# A minibinder against a gammaproteobacterial AMP-binding protein

The surface this binder covers on the AMP-binding protein from Gammaproteobacteria is a broad hydrophobic patch, with an open strand edge on one side and charged residues around the rim. The 63-residue binder lays three helices and a short strand across it. All structures and binding effects here are model predictions, so experiments could tell a different story.

Target sequence: DAIALCLGDQSISYAELNRQANRLAHHLIGQGIGPEVLVGVAVERSFDMVVSLLAVLKAGGAYVPLDPQYPRERLLHMLEDSGVRLVLTQSHVAMPLPEGMATVDLADALLALCPESDPQVTVFPQNLA

Starting binder: SESPRPALFVRLARALGYEDDPEARKELIELKREARKAKSLKDVLRIYSSYLKRFGIEVKLDN

Modelled complex:
């Protein structure tokens, strides 16, 4: 299993990165994410940031990074104006969101139950690991 | 089609217009265009490698 990413002392292999991205992608597809859909990502710099990026792309969507430290009105206007339909976040990251905005918490234990296979509707082929 | 939506990249550019770093905005739009053509996970990581490096994340492309 070749190493795909390094962050400080930590590393993750291509195989593990693909498995985590596939699990999240399947969840996103079940939430209605697909081609041409914008997904906001309010995730700390970590391997989860890359997992989120890959999962959005695997579902066919477009990645929109969100900085939770931006002023509340800027974040709300951005989300309302852009057509972002869902925001990926972590429970410890406070993110002001428009009423009714769908969210997915990356720490949700239910993600571990999602399939690890490449999604049937995917924008790019399977990992070459 | 019944009601064509604004092009994806127009909507993406609008969403990214709130990013403080204008080079990051331009870069992310171009990266999405390239990512549409990607054939593998490694391709996607190669495409995004410079962007990820800004967050301390190093991409390893060697096998």
């Amino acid at each position: 299993d070749a190493i795909a990413l390094c962050l400080g002392d930590q590393s993750i292999s291509y195989a593990e990165l693909n498995r985590q991205a596939n699990r999240l992608a399947h969840h996103l597809i079940g939430q209605g994410i697909g081609p041409e859909v914008l997904v906001g990502v309010a995730v700390e710099r970590s391997f989860d940031m890359v997992v989120s990026l890959l999962a959005v792309l695997k579902a066919g969507g477009a990645y929109v990074p969100l900085d939770p430290q931006y002023p509340r009105e800027r974040l709300l206007h951005m989300l309302e104006d852009s057509g972002v339909r869902l925001v990926l976040t972590q429970s410890h990251v406070a993110m002001p969101l428009p009423e009714g905005m769908a969210t997915v918490d990356l720490a949700d234990a239910l993600l571990a139950l999602c399939p690890e296979s490449d999604p049937q509707v995917t924008v790019f082929p399977q990992n070459l690991a | 089609s019944e009601s064509p939506r604004p092009a994806l990249f127009v909507r993406l550019a609008r969403a990214l217009g709130y990013e403080d770093d204008p080079e990051a905005r331009k870069e992310l739009i171009e990266l999405k265009r390239e990512a549409r053509k990607a054939k593998s996970l490694k391709d996607v990581l190669r495409i995004y490698s410079s962007y990820l490096k800004r967050f301390g994340i190093e991409v390893k492309l060697d096998n």

Binder helix 1 runs from target Glu36 toward target Arg74, helix 2 crosses target Pro65 and Leu57, and helix 3 covers target Tyr14, Leu54 and Val50. The binder strand pairs with the backbone of target Ala4 and Cys6. Below, target residues are labelled as such, and all others belong to the binder.

## The loop before the strand

Step 1, Ile57Phe + Lys60Ile, scores above the starting design. In the loop, Phe57 keeps target Val50 and trades target Leu5 for Leu7, Ser46 and Phe47, suggesting that a ring fills this hydrophobic site well. Ile60, a good strand former, preserves the backbone hydrogen bonds to target Ala4 and Tyr14. Either mutation could be responsible, and both are carried forward.

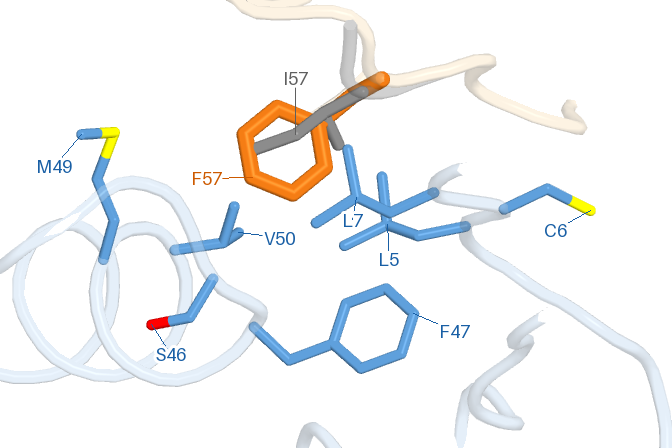
Ile57Phe beside target Leu7, Ser46, Phe47 and Val50, with the old side chain gray, the new one orange and target residues blue. In every panel, a dashed line is a polar contact in that particular model; only those that persist from model to model count as bonds in the text.

Step 2, Phe57Trp + Asn63His, is predicted to be very damaging. Tryptophan reaches further, adding target Leu5, Arg45 and Met49, while the terminal His63 loses a hydrogen bond to the backbone of target Ile3. Tyr48 and Tyr51 also lose contacts, so the larger ring may be levering helix 3 away.

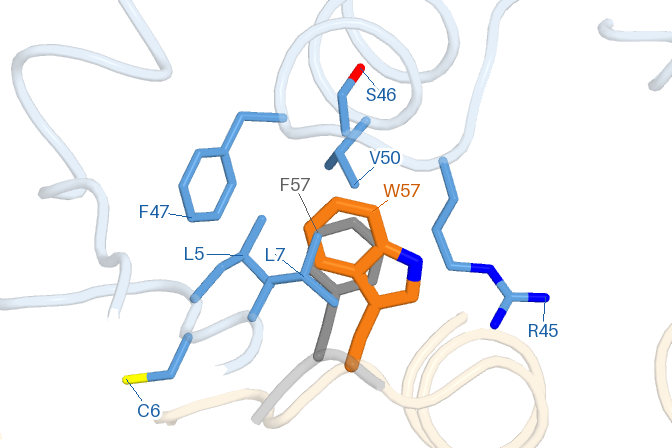
Phe57Trp among target Leu5, Leu7, Arg45, Phe47 and Val50.

## The helices over the central patch

With step 3, Ala15Arg + Leu16Ala, predicted binding is essentially unchanged. Both helix 1 positions let go of target Val64, and contacts with target Glu36 and Leu38 also drop away, while Ile60 gains target Cys6. This part of helix 1 seems forgiving, but the pair is not kept.

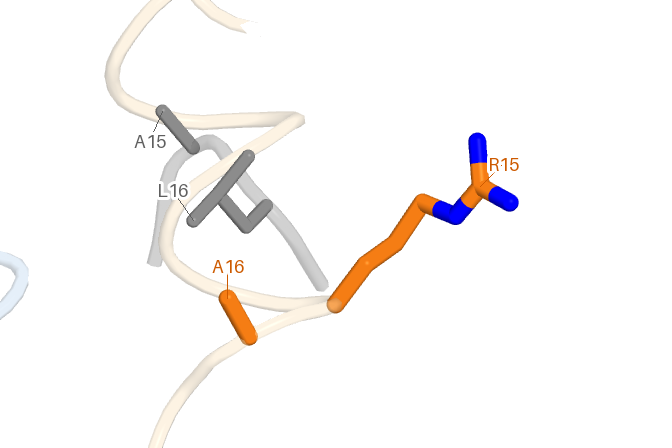
Ala15Arg + Leu16Ala, with the old binder laid onto the new pose and no target residue near enough to draw.

Step 4, Leu28Pro + Tyr51Asp, is strongly disfavored by the calculation. Pro28 still meets target Pro65, but Asp51 loses the contact that tyrosine makes with target Tyr63, and the binder shifts. Proline probably distorts helix 2, and a short carboxylate is a poor substitute for an aromatic ring on helix 3.

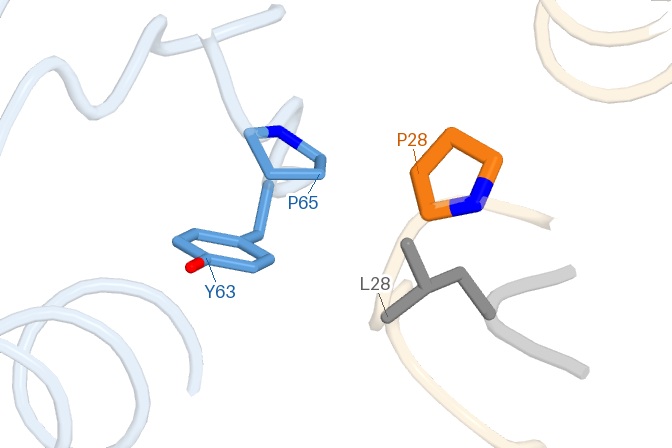
Leu28Pro next to target Tyr63 and Pro65.

Step 5, Pro4Arg + Phe55Lys, improves predicted binding. Lys55, at the end of helix 3, stays against target Met49 and hydrogen bonds through its backbone to target Arg45, which Phe57 now touches too. Position 4 has no stable target contact before or after, so the contacts point toward position 55 without isolating it. Both mutations join the best design so far.

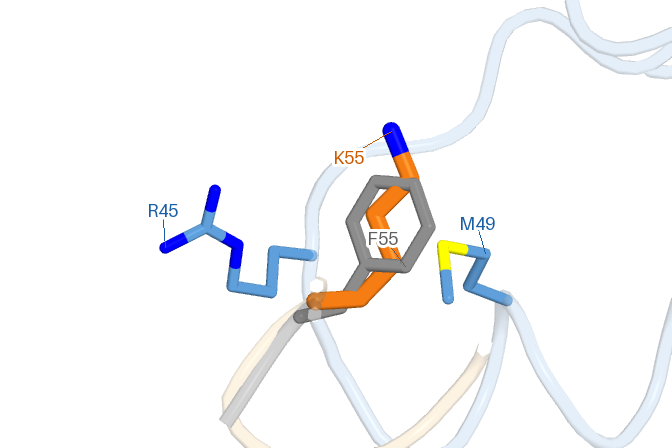
Phe55Lys with target Arg45 and Met49.

Step 6, Arg11Tyr + Leu41Asn, scores far below that design. The variant cannot be placed reliably, leaving only the old contacts to reason from. Arg11 normally forms a salt bridge and a hydrogen bond with target Glu36, and Leu41 nestles among target Tyr14, Leu17, Leu54 and Phe124. A polar amide would probably be costly to bury there.

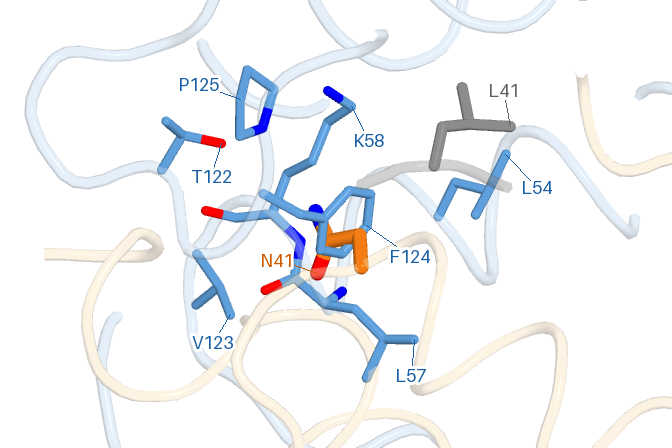
Leu41Asn, laid onto the earlier pose, near target Leu54, Phe124 and Pro125.

Step 7, Ala35Phe + Ser40Phe, sharply reduces predicted binding. Ala35 on helix 2 sits against target Leu57, whereas phenylalanine only grazes it. Loop position 40 loses its light contact around target Phe124. The binder shifts and Arg11 leaves target Glu36, which suggests too little room for the added bulk.

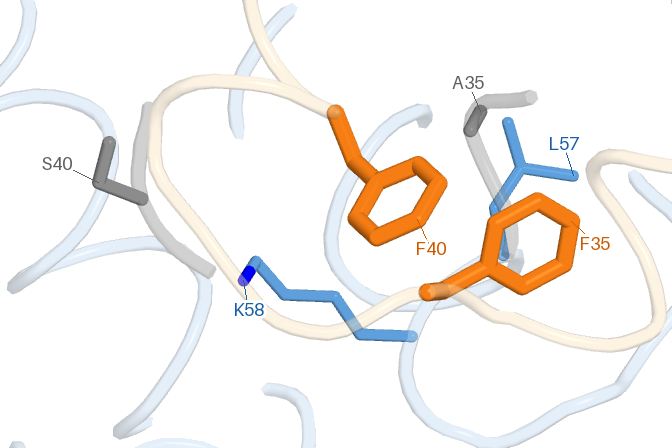
Ala35Phe + Ser40Phe with target Leu57 and Lys58, the old binder laid onto the new pose.

## The charged rim and its flanking loops

Step 8, Asp20Glu + Gly56Tyr, is predicted to be severely damaging. No dependable pose emerges. Asp20 forms a salt bridge with target Arg74, and glutamate keeps the charge but alters its reach. Gly56 only skims target Cys6 and Leu7, but it may allow a turn before Phe57 that tyrosine cannot easily adopt.

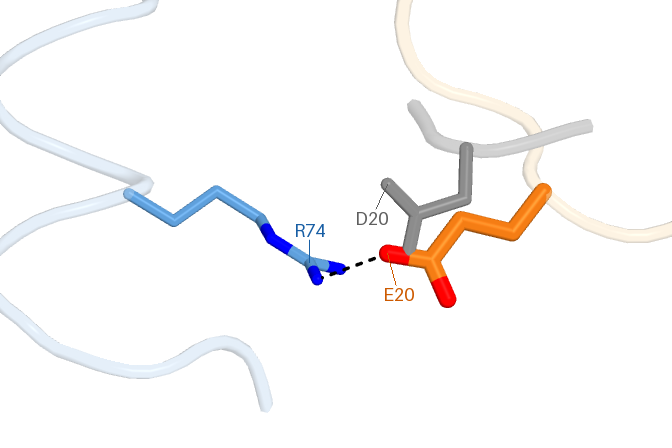
Asp20Glu beside target Arg74.

Step 9, Arg11Glu + Phe57Tyr, scores far below the best design so far. Tyr57 retains the ring's contacts and adds a hydrogen bond to the backbone of target Ser46. Glu11, however, leaves target Glu36 for target Met78, and helix 1 loses target Leu38 and Ala15's contact with target Val64. Repulsion between the glutamates is plausible, though burying the tyrosine hydroxyl may also carry a cost.

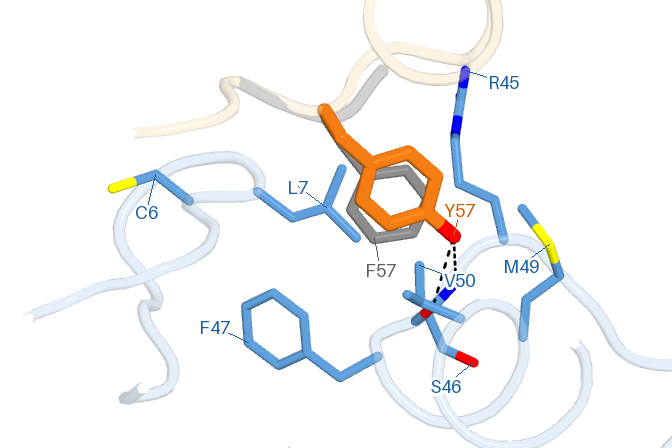
Phe57Tyr among target Leu7, Arg45, Ser46, Phe47 and Val50.

Step 10, Leu8Ser + Lys32Glu, is disfavored by the calculation. Ser8 on helix 1 gains a backbone hydrogen bond to target Glu36, but Arg11 loses its salt bridge there. Glu32 on helix 2 stays against target Ala62 and loses the hydrogen bond to the backbone of target Gly61, presumably because a carboxylate cannot donate to a carbonyl as lysine can.

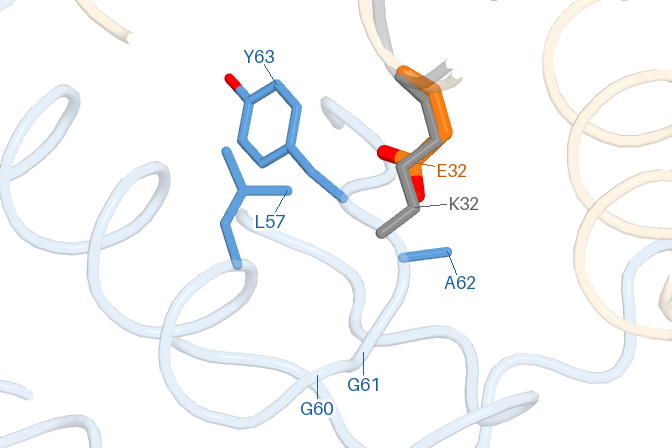
Lys32Glu near target Gly61, Ala62 and Tyr63.

Step 11, Leu8Ser + Lys55His, reduces predicted binding. His55 reproduces lysine's contacts with target Arg45 and Met49, while Ser8 only brushes target Glu36 and Leu38. As in step 10, the Arg11 salt bridge and the Tyr18 hydrogen bond to target Pro65 disappear. That casts suspicion on the small, polar serine, although it is not tested alone.

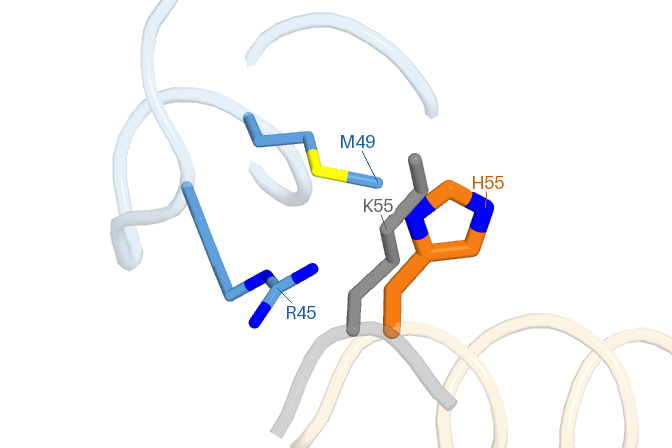
Lys55His with target Arg45 and Met49.

Step 12, Glu19Met + Asp62Asn, is predicted to be advantageous. Loop position 19 gives up its hydrogen bond to target Tyr70, but Asp20 now rests on that ring and bonds to the residue through its own backbone. Tyr18 gains a hydrogen bond to the backbone of target Asp67. Position 62 has no lasting contact either way. The gain may reflect a better seated loop or less negative charge, and both mutations are kept.

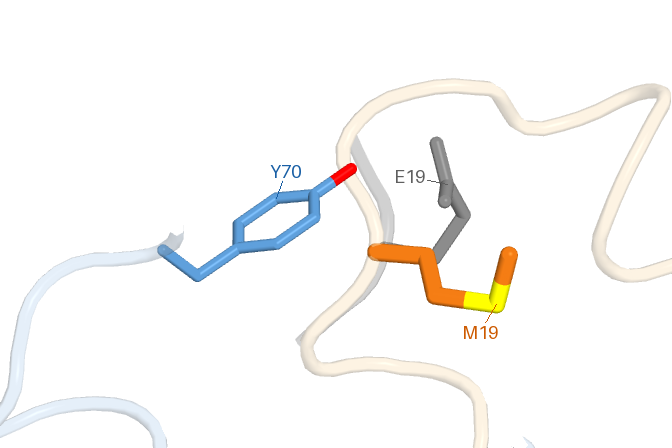
Glu19Met beside target Tyr70.

## The binder's helical faces

Step 13, Lys32Ile + Lys42Ile, scores below the updated design. Ile42 still lies against target Tyr14, but Ile32 exchanges target Ala62 and the hydrogen bond to target Gly61 for contact with target Tyr63. Tyr18 also loses target Pro65 and Leu66. Together with step 10, this suggests that position 32 benefits from a hydrogen bond donor.

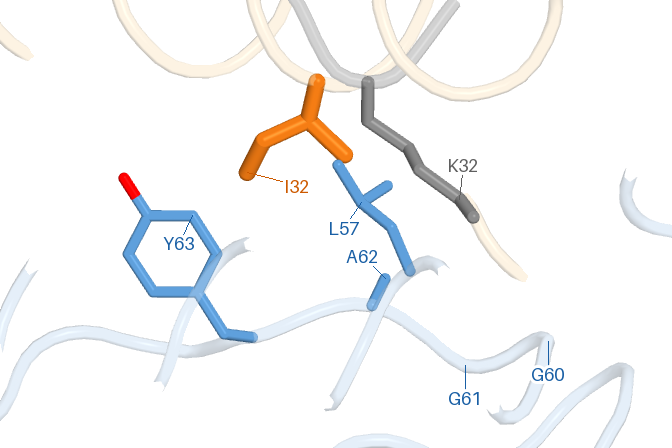
Lys32Ile near target Gly61, Ala62 and Tyr63.

Step 14, Leu12Arg + Phe57Arg, is heavily disfavored by the calculation. The binder's placement becomes uncertain. Leu12 ordinarily covers target Leu38, and Phe57 occupies the site lined by target Leu7, Phe47 and Val50. The likely problem is putting charged groups that prefer water against nonpolar surfaces.

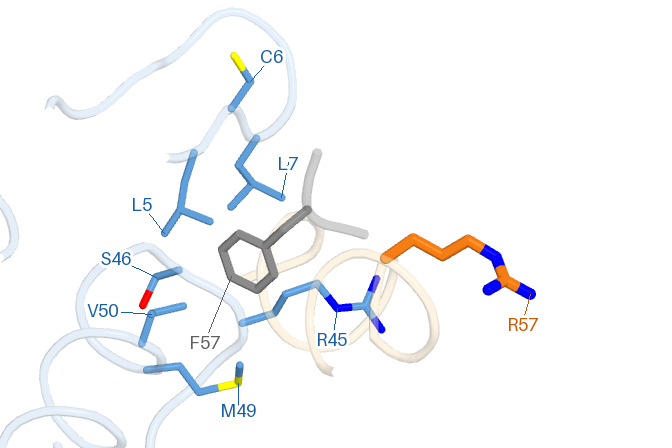
Phe57Arg, laid onto the earlier pose, among target Leu7, Arg45, Met49 and Val50.

With step 15, Ser40Tyr + Leu45Tyr, predicted binding is greatly reduced. Leu45 holds helix 3 against target Tyr14 and Leu17, and Ser40 lies at the edge of target Phe124 and Pro125. The variant docks differently, with neither tyrosine making a lasting contact. As in step 7, large rings may simply not fit.

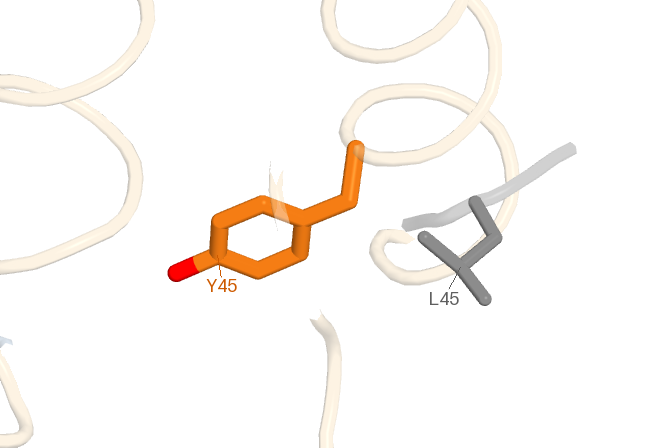
Leu45Tyr, with the old binder laid onto the new pose and no target residue near enough to draw.

Step 16, Arg11Lys + Lys26Arg, is predicted to be tolerated, scoring about level with the best design so far. Lys11 loses the salt bridge but keeps the hydrogen bond to the backbone of target Glu36, and it touches target Leu38. Position 26 on helix 2 stays out of the interface. A long, positive donor at position 11 may matter more than the salt bridge itself. The pair is not adopted.

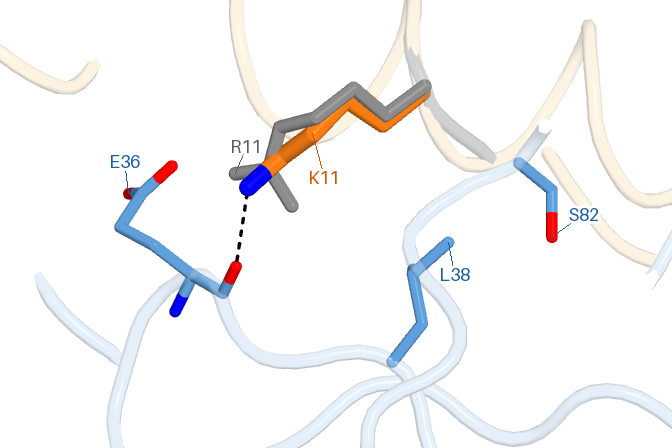
Arg11Lys with target Glu36, Leu38 and Ser82.

## The strand and the neighboring end of helix 3

Step 17, Leu52Tyr + Val59Tyr, is predicted to be highly damaging. Leu52 lies loosely by target Leu5, Met49, Val50 and Leu53, and Val59 rests on target Leu5 from the strand. The new rings could crowd the same space, though without a trustworthy pose this remains a guess.

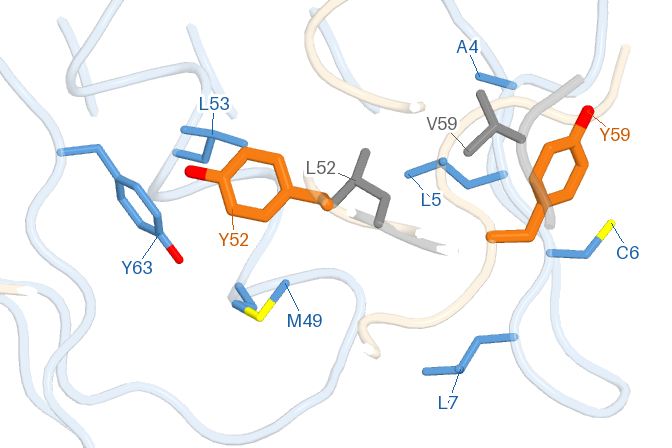
Leu52Tyr + Val59Tyr, laid onto the earlier pose, near target Leu5, Met49 and Leu53.

Step 18, Val59Tyr + Ile60Met, scores far below the best design so far. Tyr59 still meets target Leu5, and Met60 stays paired with target Ala4, but it loses target Ile3 and the hydrogen bond to target Tyr14. The binder shifts, taking helix 1 off target Leu38 and Val64. The β-branched valine and isoleucine may hold the strand in better position.

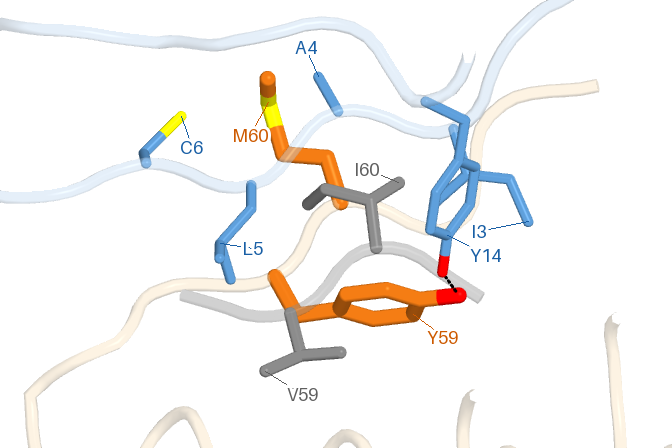
Val59Tyr + Ile60Met along target Ile3, Ala4, Leu5, Cys6 and Tyr14.

Step 19, Tyr51Phe + Leu61Glu, is strongly disfavored by the calculation. Phe51 keeps its ring against target Tyr63 but lacks the hydroxyl to hydrogen bond with it. Just past the strand, Glu61 adds a charge while remaining, like leucine, at the fringe of target Tyr14. These modest contact changes do not fully explain so large a drop.

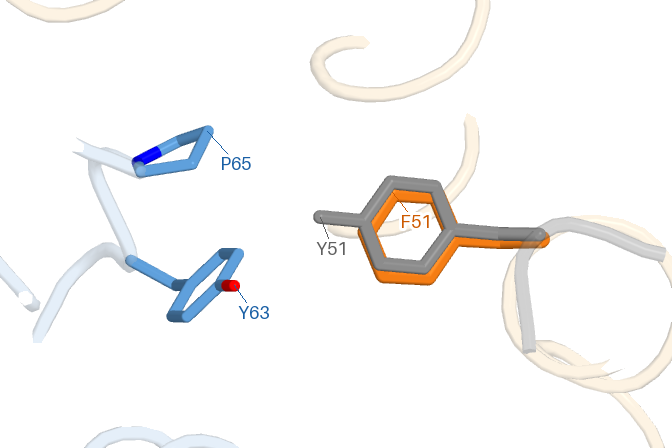
Tyr51Phe beside target Tyr63 and Pro65.

## The interface as a whole

The best design overall comes from step 12 and scores far above the start. It carries Pro4Arg + Glu19Met + Phe55Lys + Ile57Phe + Lys60Ile + Asp62Asn, and its interface is predicted with confidence.

Final binder: SESRRPALFVRLARALGYMDDPEARKELIELKREARKAKSLKDVLRIYSSYLKRKGFEVILNN

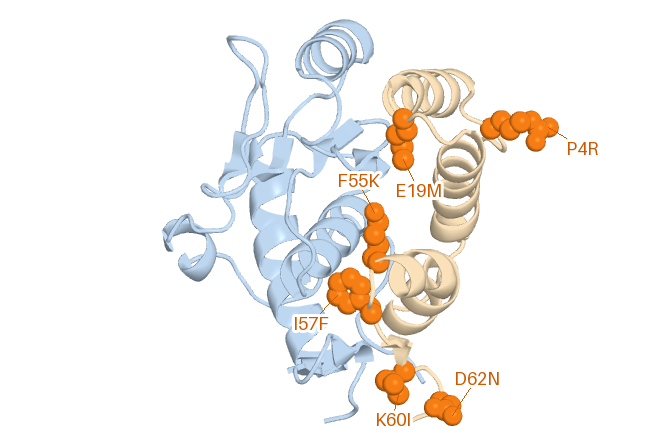
The final complex, with the target pale blue, the binder pale orange and side chains that differ from the start as orange spheres.

Because the mutations come in pairs, preferences at single positions are inferences. The predictions favor a closely fitted hydrophobic center: Phe57 by target Leu7, Phe47 and Val50, leucines at 41 and 45 by target Tyr14 and Leu17, and a small residue at 35 over target Leu57. They also favor a strand paired with target Ala4 and Cys6, with β-branched side chains at 59 and 60.

Around that center, they favor specific polar partners: arginine or lysine at 11 for target Glu36, lysine at 32 for target Gly61, Tyr51 for target Tyr63, and Tyr18 and Asp20 by target Tyr70 and Arg74. Leucine appears to suit positions 8 and 12, while 15, 16 and 26 look more permissive. The calculations weigh against proline within helix 2, charged or polar groups at the hydrophobic anchors, acids at 11 or 32, aromatic rings at 35, 40, 45, 52, 56 or 59, and anything larger than phenylalanine at 57, even when it adds contacts.